A nanobody against an OmpA-like domain

The surface that this binder covers consists of a helical stretch and neighbouring loops, and it mixes aromatic and aliphatic side chains with charged ones. It belongs to an OmpA-like domain-containing protein from Gammaproteobacteria. The binder is a nanobody (VHH) of 114 residues.

Target sequence: MNSFHGVLEEIRIEGHTSSIWVGASEEDAYFFNMKLSQDRTNAVLTYVHFTEDDSDMRKWIRKNVAAAGYSSSRLILTKDGLEDRERSRRVDFKVVTNAETQIRKILTE

Starting binder sequence: QVQLVETGGGLVQPGGSLRLSCTASGFTIRYKNMTWYRQAPGKQRELVAVILGYSGSPNYTDSVRGRFTISRDNTKNMVYLQMNSLKPEDTAVYYCNVYDSDSWGQGTQVTVSS

A model of the two together, with the target as the first chain:
């Protein structure tokens, strides 16, 4: 029996951007960057799905992999505390589990 | 040489139309997010439109939505801005660029005057 079956909630493809659009308000920049981050993660999910030849694996990907855009809400900073634009522009794969919730249920008994 | 050259500007009456072209050389625009900006005399450069690199989905600032159309031709390495229903406040030098680039071309002048 697969021991990971009940712990995994999703694999999330996260798109992140820098904060800056020259000549745009902060609010406009956020929403333009939201569209950009979503475009990127959709492209990654599409690639991952169609690179897989096995139909059961494709079905698993559709069930368990999500794509999300975060715009500029999760910037990476340099050691001087300034925005690192190159490192902020990224795609992350995050494994989301319910392990902490399961442990808490056990401990509160 | 990495270059972006804007053409197609000119003098036009209010309500008229112009089509701007941007020719990229030294790199491919494929998968890059491409933009149009404009700068009126005495004002800061402002974003006008963006076309996304993967989906090709466009987005516009409110002042031009419904009147301007951004498009791309990755095979010709070109970006376009179709400008309809032009107004005097659209008078500016127009620049195309790659998202987050600090390098700017000479731009192309658009003047909307009666």

Residues are numbered sequentially along each chain, not by an antibody scheme. Every structure and outcome here is a prediction, with no experimental affinity data behind it.

The target's helical surface includes Phe32, Asn33, Lys35, Leu36, Asp39, Arg40 and Ala43, while its loops supply Ile20, Trp21, Val22, Gly23 and Arg89. The starting binder meets these with its three complementarity-determining regions (CDRs) and part of its framework. Each mutant is made from the current lead, the best design so far, and compared with it. Replacements are always in the binder.

What p.Leu52Asn and p.Gly53Ser produce together in CDR2 is far weaker predicted binding. In the starting design, Leu52 rests against the target's Lys35, Leu36 and Asp39, and Gly53 only grazes Asp39. The mutant cannot be placed reliably on the target, so its contacts are unknown. An amide may be a poor substitute for leucine beside Leu36, although the loss of glycine's backbone freedom could also matter.

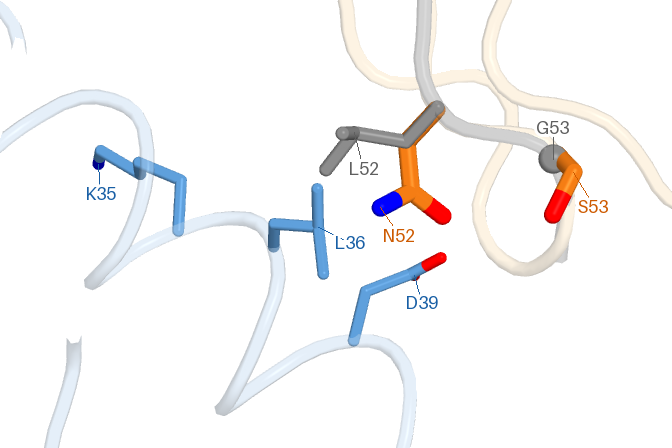
The p.Leu52Asn and p.Gly53Ser variant is laid onto the earlier design's pose, with old side chains gray, new ones orange, and the target's Lys35, Leu36 and Asp39 blue. Each close-up shows one of several predicted models, with close polar atoms joined by dashes; a bond that most other predictions lack is treated as absent in the text.

Introduced into CDR2, p.Val50Phe, p.Leu52Arg and p.Gly53His give a predicted affinity that is severely compromised. Val50 lies against the target's Trp21 and Phe32, next to the helical patch covered by Leu52 and Gly53. All three side chains grow, and arginine brings a positive charge toward the target's Lys35. No dependable pose emerges, and the effects cannot be separated.

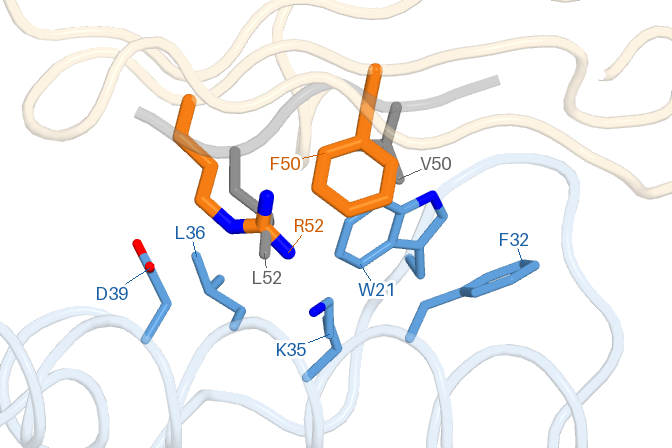
The sites of p.Leu52Arg and p.Val50Phe are shown with the target's Trp21, Phe32, Lys35, Leu36 and Asp39.

With p.Leu52Asp alone, the binder is predicted to grip the target far worse. The leucine's contacts with the target's Lys35, Leu36 and Asp39 give way to an uncertain pose. Aspartate might seem a good partner for the lysine, but it would also face another carboxylate and a nonpolar leucine. The likely lesson is that position 52 needs a substantial nonpolar surface.

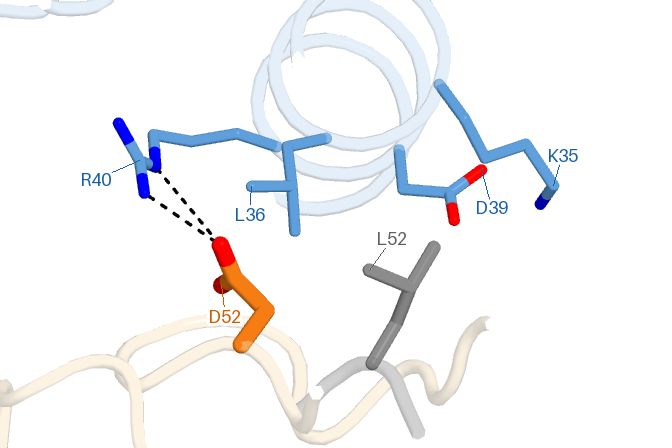
The site of p.Leu52Asp is shown with the target's Lys35, Leu36, Asp39 and Arg40.

The CDR3 replacements p.Tyr99Trp and p.Asp102Val reduce predicted affinity for the target. Tyr99 sits against the target's Trp21 and Leu36 and hydrogen bonds to its Ser18 and Asn33, whereas Asp102 merely brushes its Arg85. The mutant's position is unresolved. Tryptophan is larger and lacks the hydroxyl, which makes it the likelier cause, but it is not tested alone.

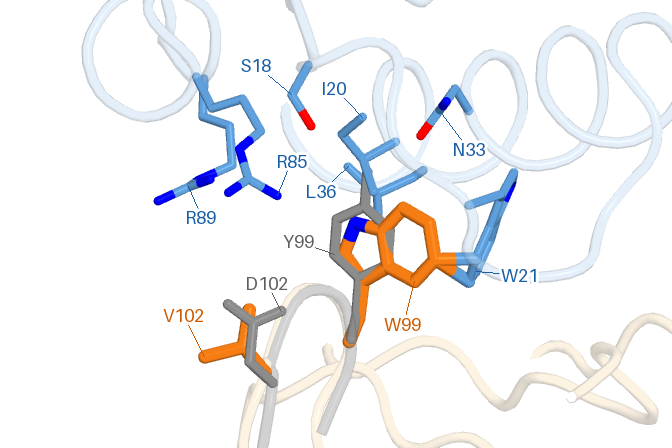
The sites of p.Tyr99Trp and p.Asp102Val are shown with target residues including Ser18, Trp21, Asn33, Leu36 and Arg85.

The p.Tyr54Lys mutant is expected to associate with the target less readily than the current lead. Tyr54, in CDR2, touches the target's Ala43 and hydrogen bonds through its backbone to Asp39. Lysine could in principle pair with Asp39, yet no convincing complex forms in the model. A flexible, charged chain probably covers this part of the helix less well than a ring.

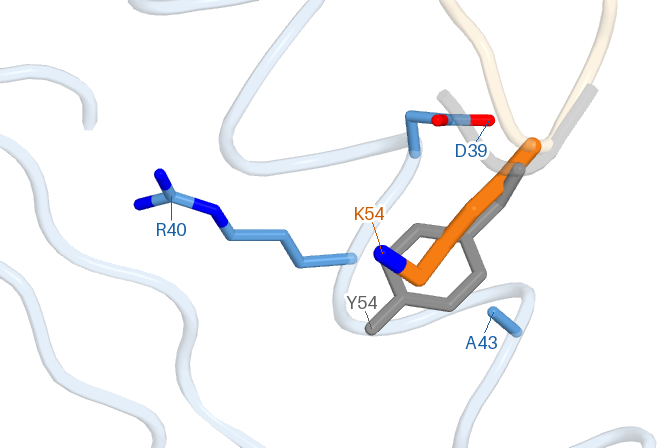
The site of p.Tyr54Lys is shown with the target's Asp39, Arg40 and Ala43.

For p.Val50Asp, the predicted direction of binding is downward. Valine offers a nonpolar surface to the target's Trp21 and Phe32, and the aspartate mutant has no well-defined pose. Burying a carboxylate against these rings would strip it of water without supplying a countercharge, a plausible reason for the loss.

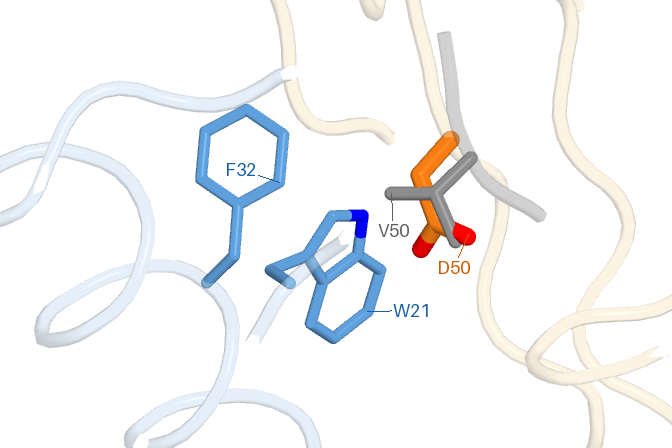
The site of p.Val50Asp is shown with the target's Trp21 and Phe32.

What p.Asn33Pro produces in CDR1 is tighter predicted binding. The binder's asparagine touches the target's Leu36, and proline keeps that contact, so the gain is not explained by a new partner. A nonpolar ring may suit leucine better than an amide does, and proline may also stiffen the loop. This mutant becomes the current lead.

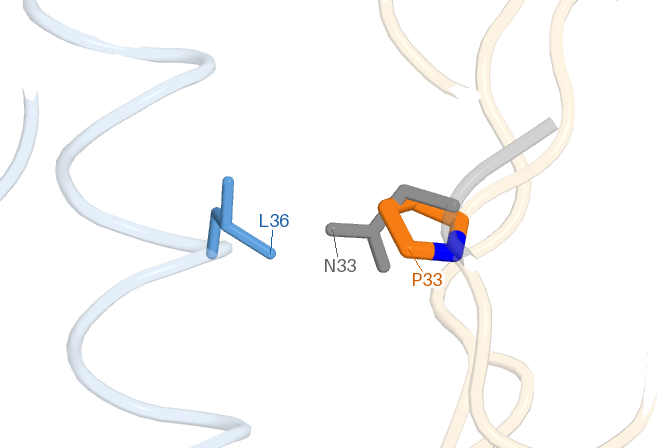
The site of p.Asn33Pro is shown with the target's Leu36.

Introduced into the current lead, p.Val50Leu, p.Leu52His and p.Tyr99Phe give a greatly compromised predicted affinity. Together, the original residues cover the target's Trp21, Phe32, Lys35, Leu36 and Asp39, and Tyr99 still hydrogen bonds to the target's Asn33. Phenylalanine removes the hydroxyl, histidine makes position 52 more polar, and leucine enlarges position 50. With no trustworthy pose, any of these could be responsible.

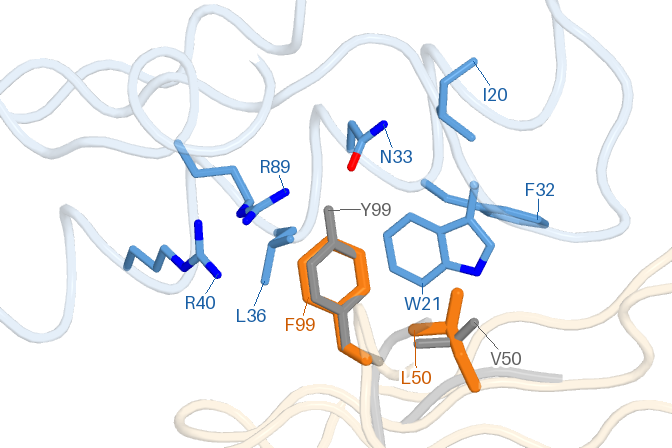
The sites of p.Tyr99Phe and p.Val50Leu are shown with target residues including Trp21, Phe32, Asn33 and Leu36.

With p.Arg30Ser, p.Tyr54Asp and p.Tyr99Arg, the binder is modelled as gripping the target much worse. Arg30, in CDR1, has no lasting contact to lose. Tyr54, however, lies along the target's Asp39, Arg40 and Ala43 in this lead, and Tyr99 meets Trp21 and Leu36. Exchanging both rings for charged groups probably explains why the mutant finds no settled position.

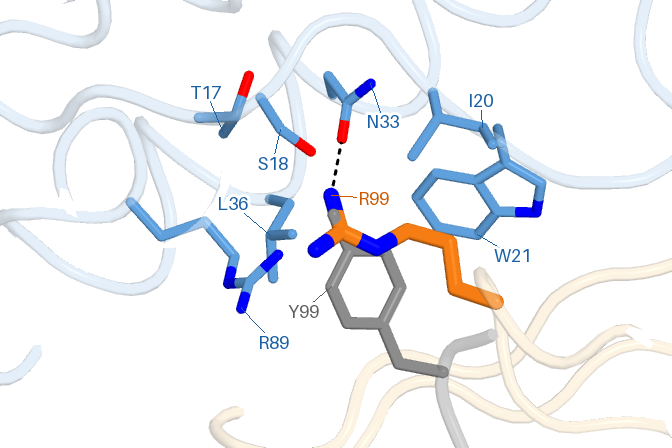
The site of p.Tyr99Arg is shown with target residues including Trp21, Asn33, Leu36 and Arg89.

The p.Tyr54Asp and p.Asp100Tyr replacements lower predicted affinity. Asp54 still touches the target's Ala43, but loses the backbone hydrogen bond to Asp39 and places a like charge beside it, a probable source of repulsion. In CDR3, Asp100 has no persistent partner in this lead, and Tyr100 only skims the target's Ile20 and Val22.

Other contacts shift as well. The binder's Pro33 reaches the target's Trp21 as its Thr35 and Leu47 leave it, and a backbone hydrogen bond from Tyr99 to the target's Val22 appears while one from Leu47 to Gly23 disappears.

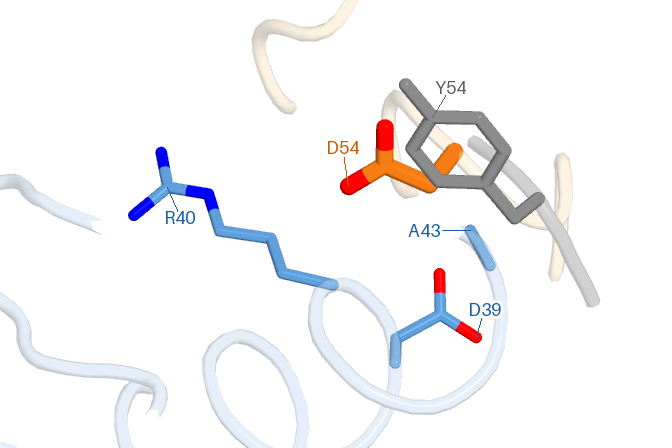
The site of p.Tyr54Asp is shown with the target's Asp39, Arg40 and Ala43.

The p.Tyr54Leu mutant is predicted to associate less readily than the current lead. Leucine keeps the backbone hydrogen bond to the target's Asp39 and touches Asp39, Arg40 and Ala43, just as tyrosine does. The contacts therefore do not account for the decline. Taken with the lysine result, it suggests that a broad aromatic face serves better here than an aliphatic chain, charged or not.

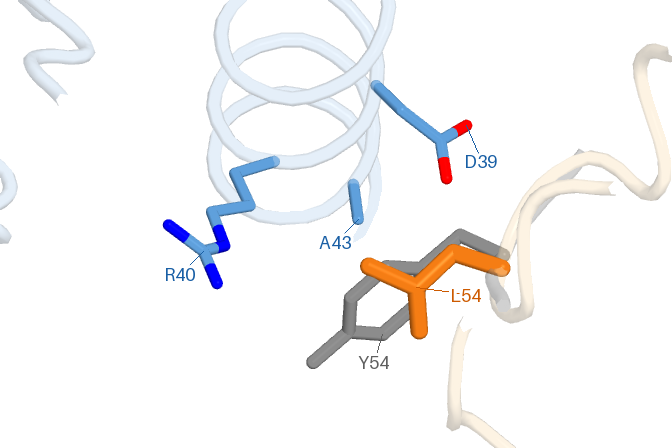
The site of p.Tyr54Leu is shown with the target's Asp39, Arg40 and Ala43.

For p.Tyr54Asn, p.Tyr99Val and p.Asp100Phe together, the computed direction of binding is steeply downward. The tyrosines that cover the target's Ala43 region and its Trp21 and Leu36 both shrink, while a ring is added at position 100, which has no stable contact in this lead. The mutant's placement is uncertain. The added ring presumably cannot make up for the surface removed.

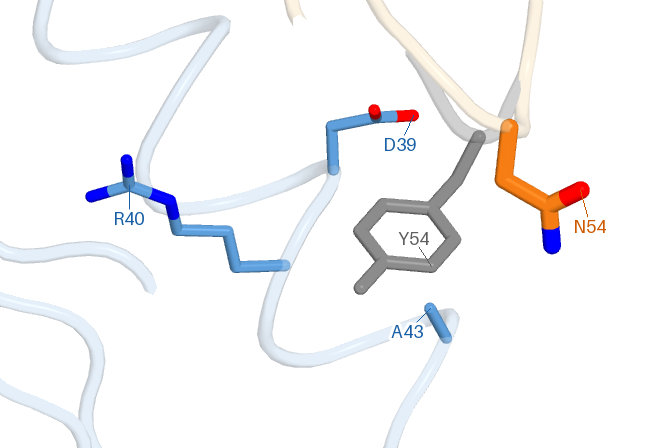
The variant carrying p.Tyr54Asn is laid onto the earlier design's pose beside the target's Asp39, Arg40 and Ala43.

What p.Tyr31Phe produces, where the target is concerned, is essentially unaltered predicted binding. Neither ring at this CDR1 position makes a sustained contact with the target, so the hydroxyl appears to contribute little. The current lead keeps its tyrosine.

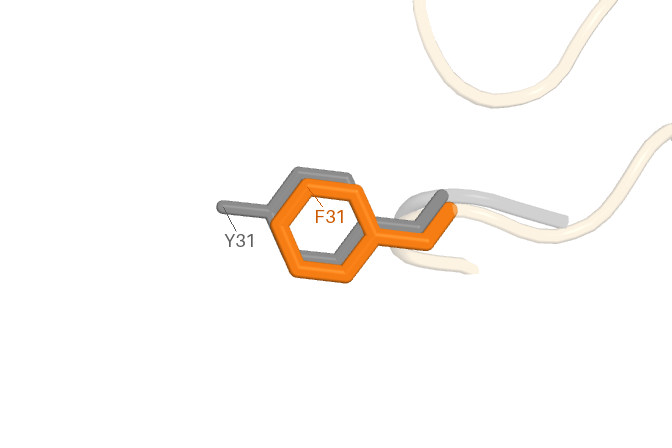
The site of p.Tyr31Phe is shown, with no target residue near enough to be drawn.

Introduced together, p.Leu52Arg, p.Asn59Ile and p.Tyr99Arg give a predicted affinity that is badly compromised. Leu52 and Tyr99 both touch the target's Leu36, and Asn59, in CDR2, touches its Phe32. The model cannot place the mutant with confidence. Two positive charges around a nonpolar residue are a likely burden, and they leave the effect of isoleucine unknown.

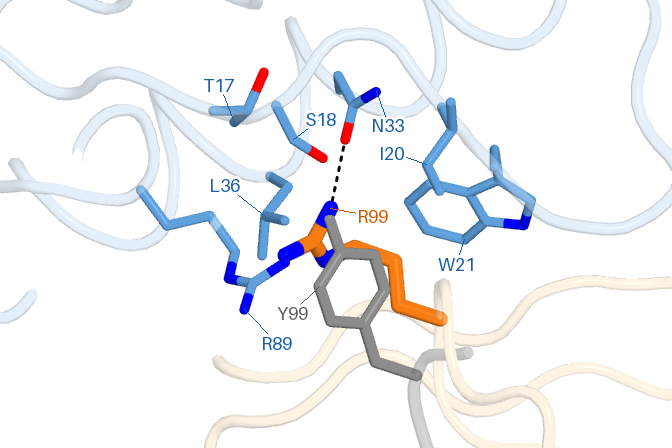
The site of p.Tyr99Arg is shown with target residues including Ser18, Trp21, Asn33 and Leu36.

With p.Pro33Leu and p.Leu52Tyr, the binder is predicted to grip the target better. Leu33 keeps proline's contact with the target's Leu36 and extends to Trp21. Tyr52 preserves leucine's contacts with Lys35, Leu36 and Asp39 and adds a hydrogen bond to the backbone of the target's Phe32. Meanwhile, the binder's Thr35 leaves Trp21, and Tyr99 loses its hydrogen bond to the target's Asn33.

Unlike the polar and charged residues tried at position 52, tyrosine offers a large nonpolar face along with its polar tip, which may be why it fits. Neither replacement can be credited alone, and both pass into the current lead.

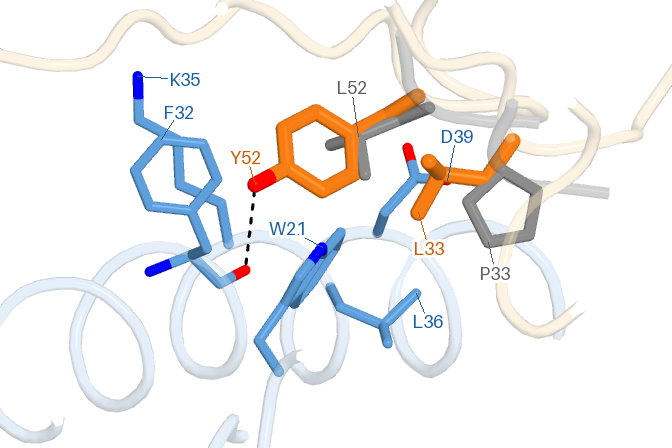
The sites of p.Leu52Tyr and p.Pro33Leu are shown with the target's Trp21, Phe32, Lys35, Leu36 and Asp39.

The CDR2 replacements p.Tyr52Gln, p.Gly53Gln and p.Tyr54Pro sharply reduce modelled affinity. They remove both rings lying along the target's helix, between Phe32 and Ala43, and add bulk where glycine passes close to Asp39. Proline also lacks the backbone NH with which position 54 could donate a hydrogen bond to Asp39. These features could all contribute, but there is no reliable pose to distinguish them.

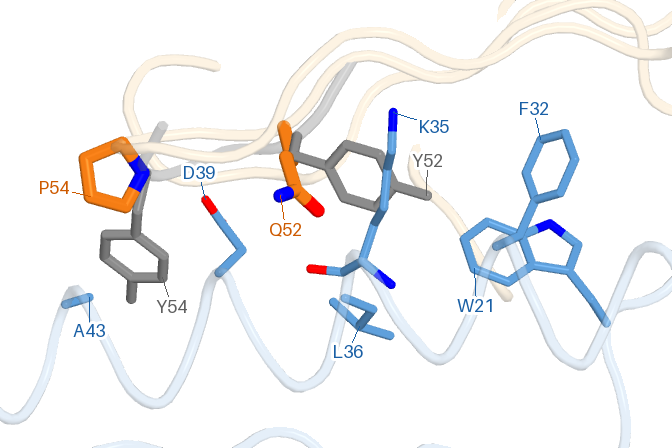
The variant carrying p.Tyr52Gln and p.Tyr54Pro is laid onto the earlier design's pose beside target residues including Phe32, Leu36, Asp39 and Ala43.

The p.Val50Phe mutant is expected to associate far less readily than the current lead. Phenylalanine meets the target's Trp21 and Phe32, as valine does, but the neighbouring framework loses contacts. The binder's Tyr37 gives up a hydrogen bond to Trp21, and Leu47 loses both its contact with Trp21 and its backbone hydrogen bond to Gly23.

In exchange, Tyr54 reaches the target's Asn42, and Tyr99 hydrogen bonds to the target's Asn33 and Ile20 backbone. The larger ring seems to force a rearrangement that, among these particular neighbours, costs more than it returns.

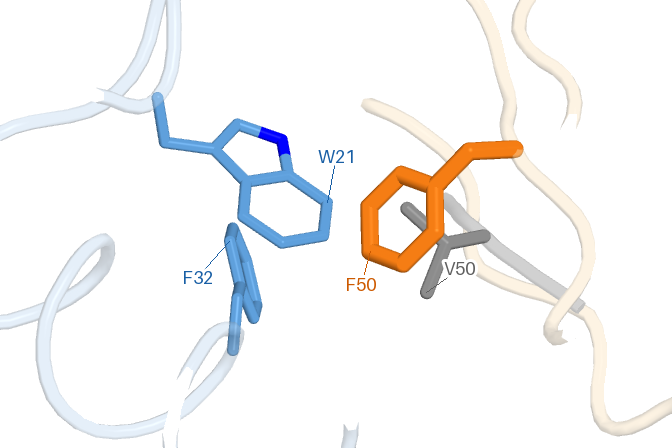
The site of p.Val50Phe is shown with the target's Trp21 and Phe32.

For p.Leu33Trp, p.Val50Lys and p.Tyr54Leu, the predicted direction of binding is strongly downward. Leu33 and Val50 both touch the target's Trp21, so this mutant brings a bulky ring and a charge to the same nonpolar patch. It also repeats the exchange beside the target's Asp39 and Ala43 that was unfavourable alone. No credible pose is found, and the loss cannot be apportioned.

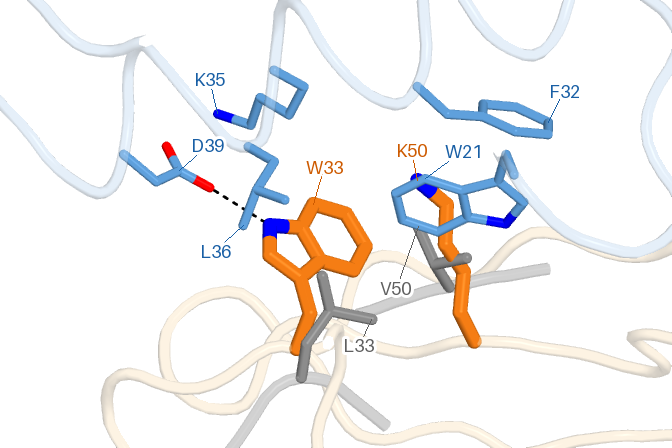
The sites of p.Leu33Trp and p.Val50Lys are shown with target residues including Trp21, Phe32 and Leu36.

What p.Leu33Pro, p.Val50Phe and p.Ser57Trp produce together is tighter predicted binding. Pro33 retains leucine's contacts with the target's Trp21 and Leu36, and Phe50 retains valine's with Trp21 and Phe32. In CDR2, Ser57 has no consistent partner, whereas Trp57 lies against the target's Lys35, whose long side chain suits an aromatic face.

The binder's Tyr37 and Leu47 lose the same contacts as with p.Val50Phe alone, so those losses cannot by themselves explain the earlier decline. This time Tyr52 reaches the target's Trp21, Tyr54 reaches Arg40, and Tyr99 forms a backbone hydrogen bond with the backbone of Val22. The compact proline may leave room for Phe50, or Trp57 may compensate for it; the mutant does not separate these possibilities. All three replacements are kept.

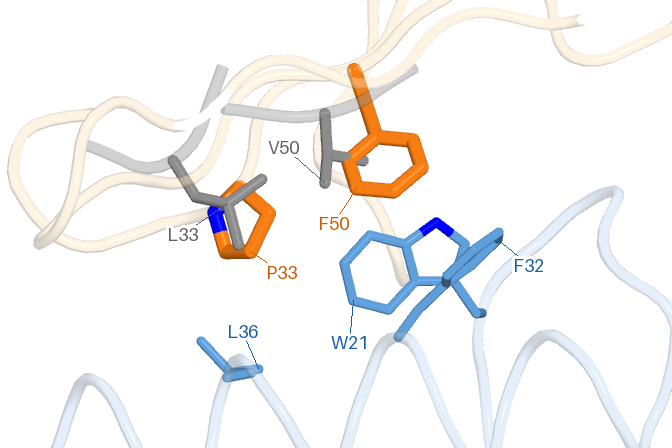
The sites of p.Val50Phe and p.Leu33Pro are shown with the target's Trp21, Phe32 and Leu36.

This last mutant is the best design overall, differing from the start by p.Asn33Pro, p.Val50Phe, p.Leu52Tyr and p.Ser57Trp. Its predicted binding is far better than that of the starting design, although the modelled interface is only moderately confident.

Final binder sequence: QVQLVETGGGLVQPGGSLRLSCTASGFTIRYKPMTWYRQAPGKQRELVAFIYGYSGWPNYTDSVRGRFTISRDNTKNMVYLQMNSLKPEDTAVYYCNVYDSDSWGQGTQVTVSS

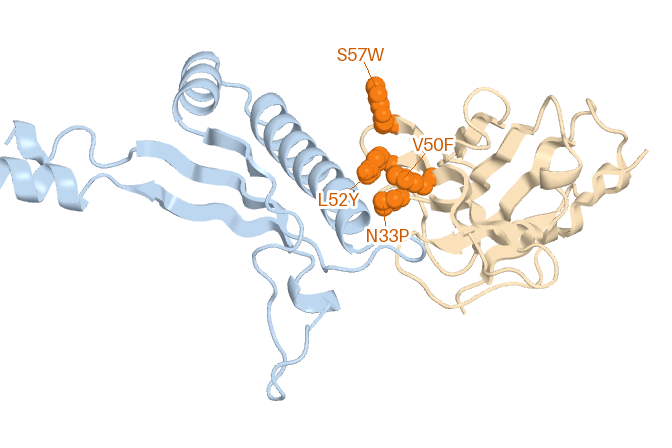
The whole final complex is shown with the target pale blue, the binder pale orange, and side chains that differ from the start as orange spheres.

The predictions favour a binder that covers the target's Trp21, Phe32 and Leu36 with nonpolar and aromatic side chains. Binder position 33 suits proline, or leucine alongside Val50. Position 52 suits leucine or, in the best designs, tyrosine, which also hydrogen bonds to the target's backbone. Position 50 takes valine, with phenylalanine favoured only in the company of Pro33 and Trp57, the latter covering the target's Lys35. Tyrosine is preferred at position 54, along the target's Asp39, Arg40 and Ala43. It is also worth keeping at position 99, against Trp21 and Leu36, although that position is never changed alone.

Around this core, the final model has the binder's Ser55 hydrogen bonded to the target's Asp39, and its framework Tyr37 and Trp104 against Val22. Its Asp100 forms a salt bridge with the target's Arg89, a contact that does not persist in every lead. The predictions argue against charges at binder positions 50, 52, 54 and 99, against giving up the ring at 54, and against enlarging position 50 without regard to its neighbours. Every mutant that replaces the binder's Gly53 also fares poorly, though always with other changes, so glycine remains the cautious choice there.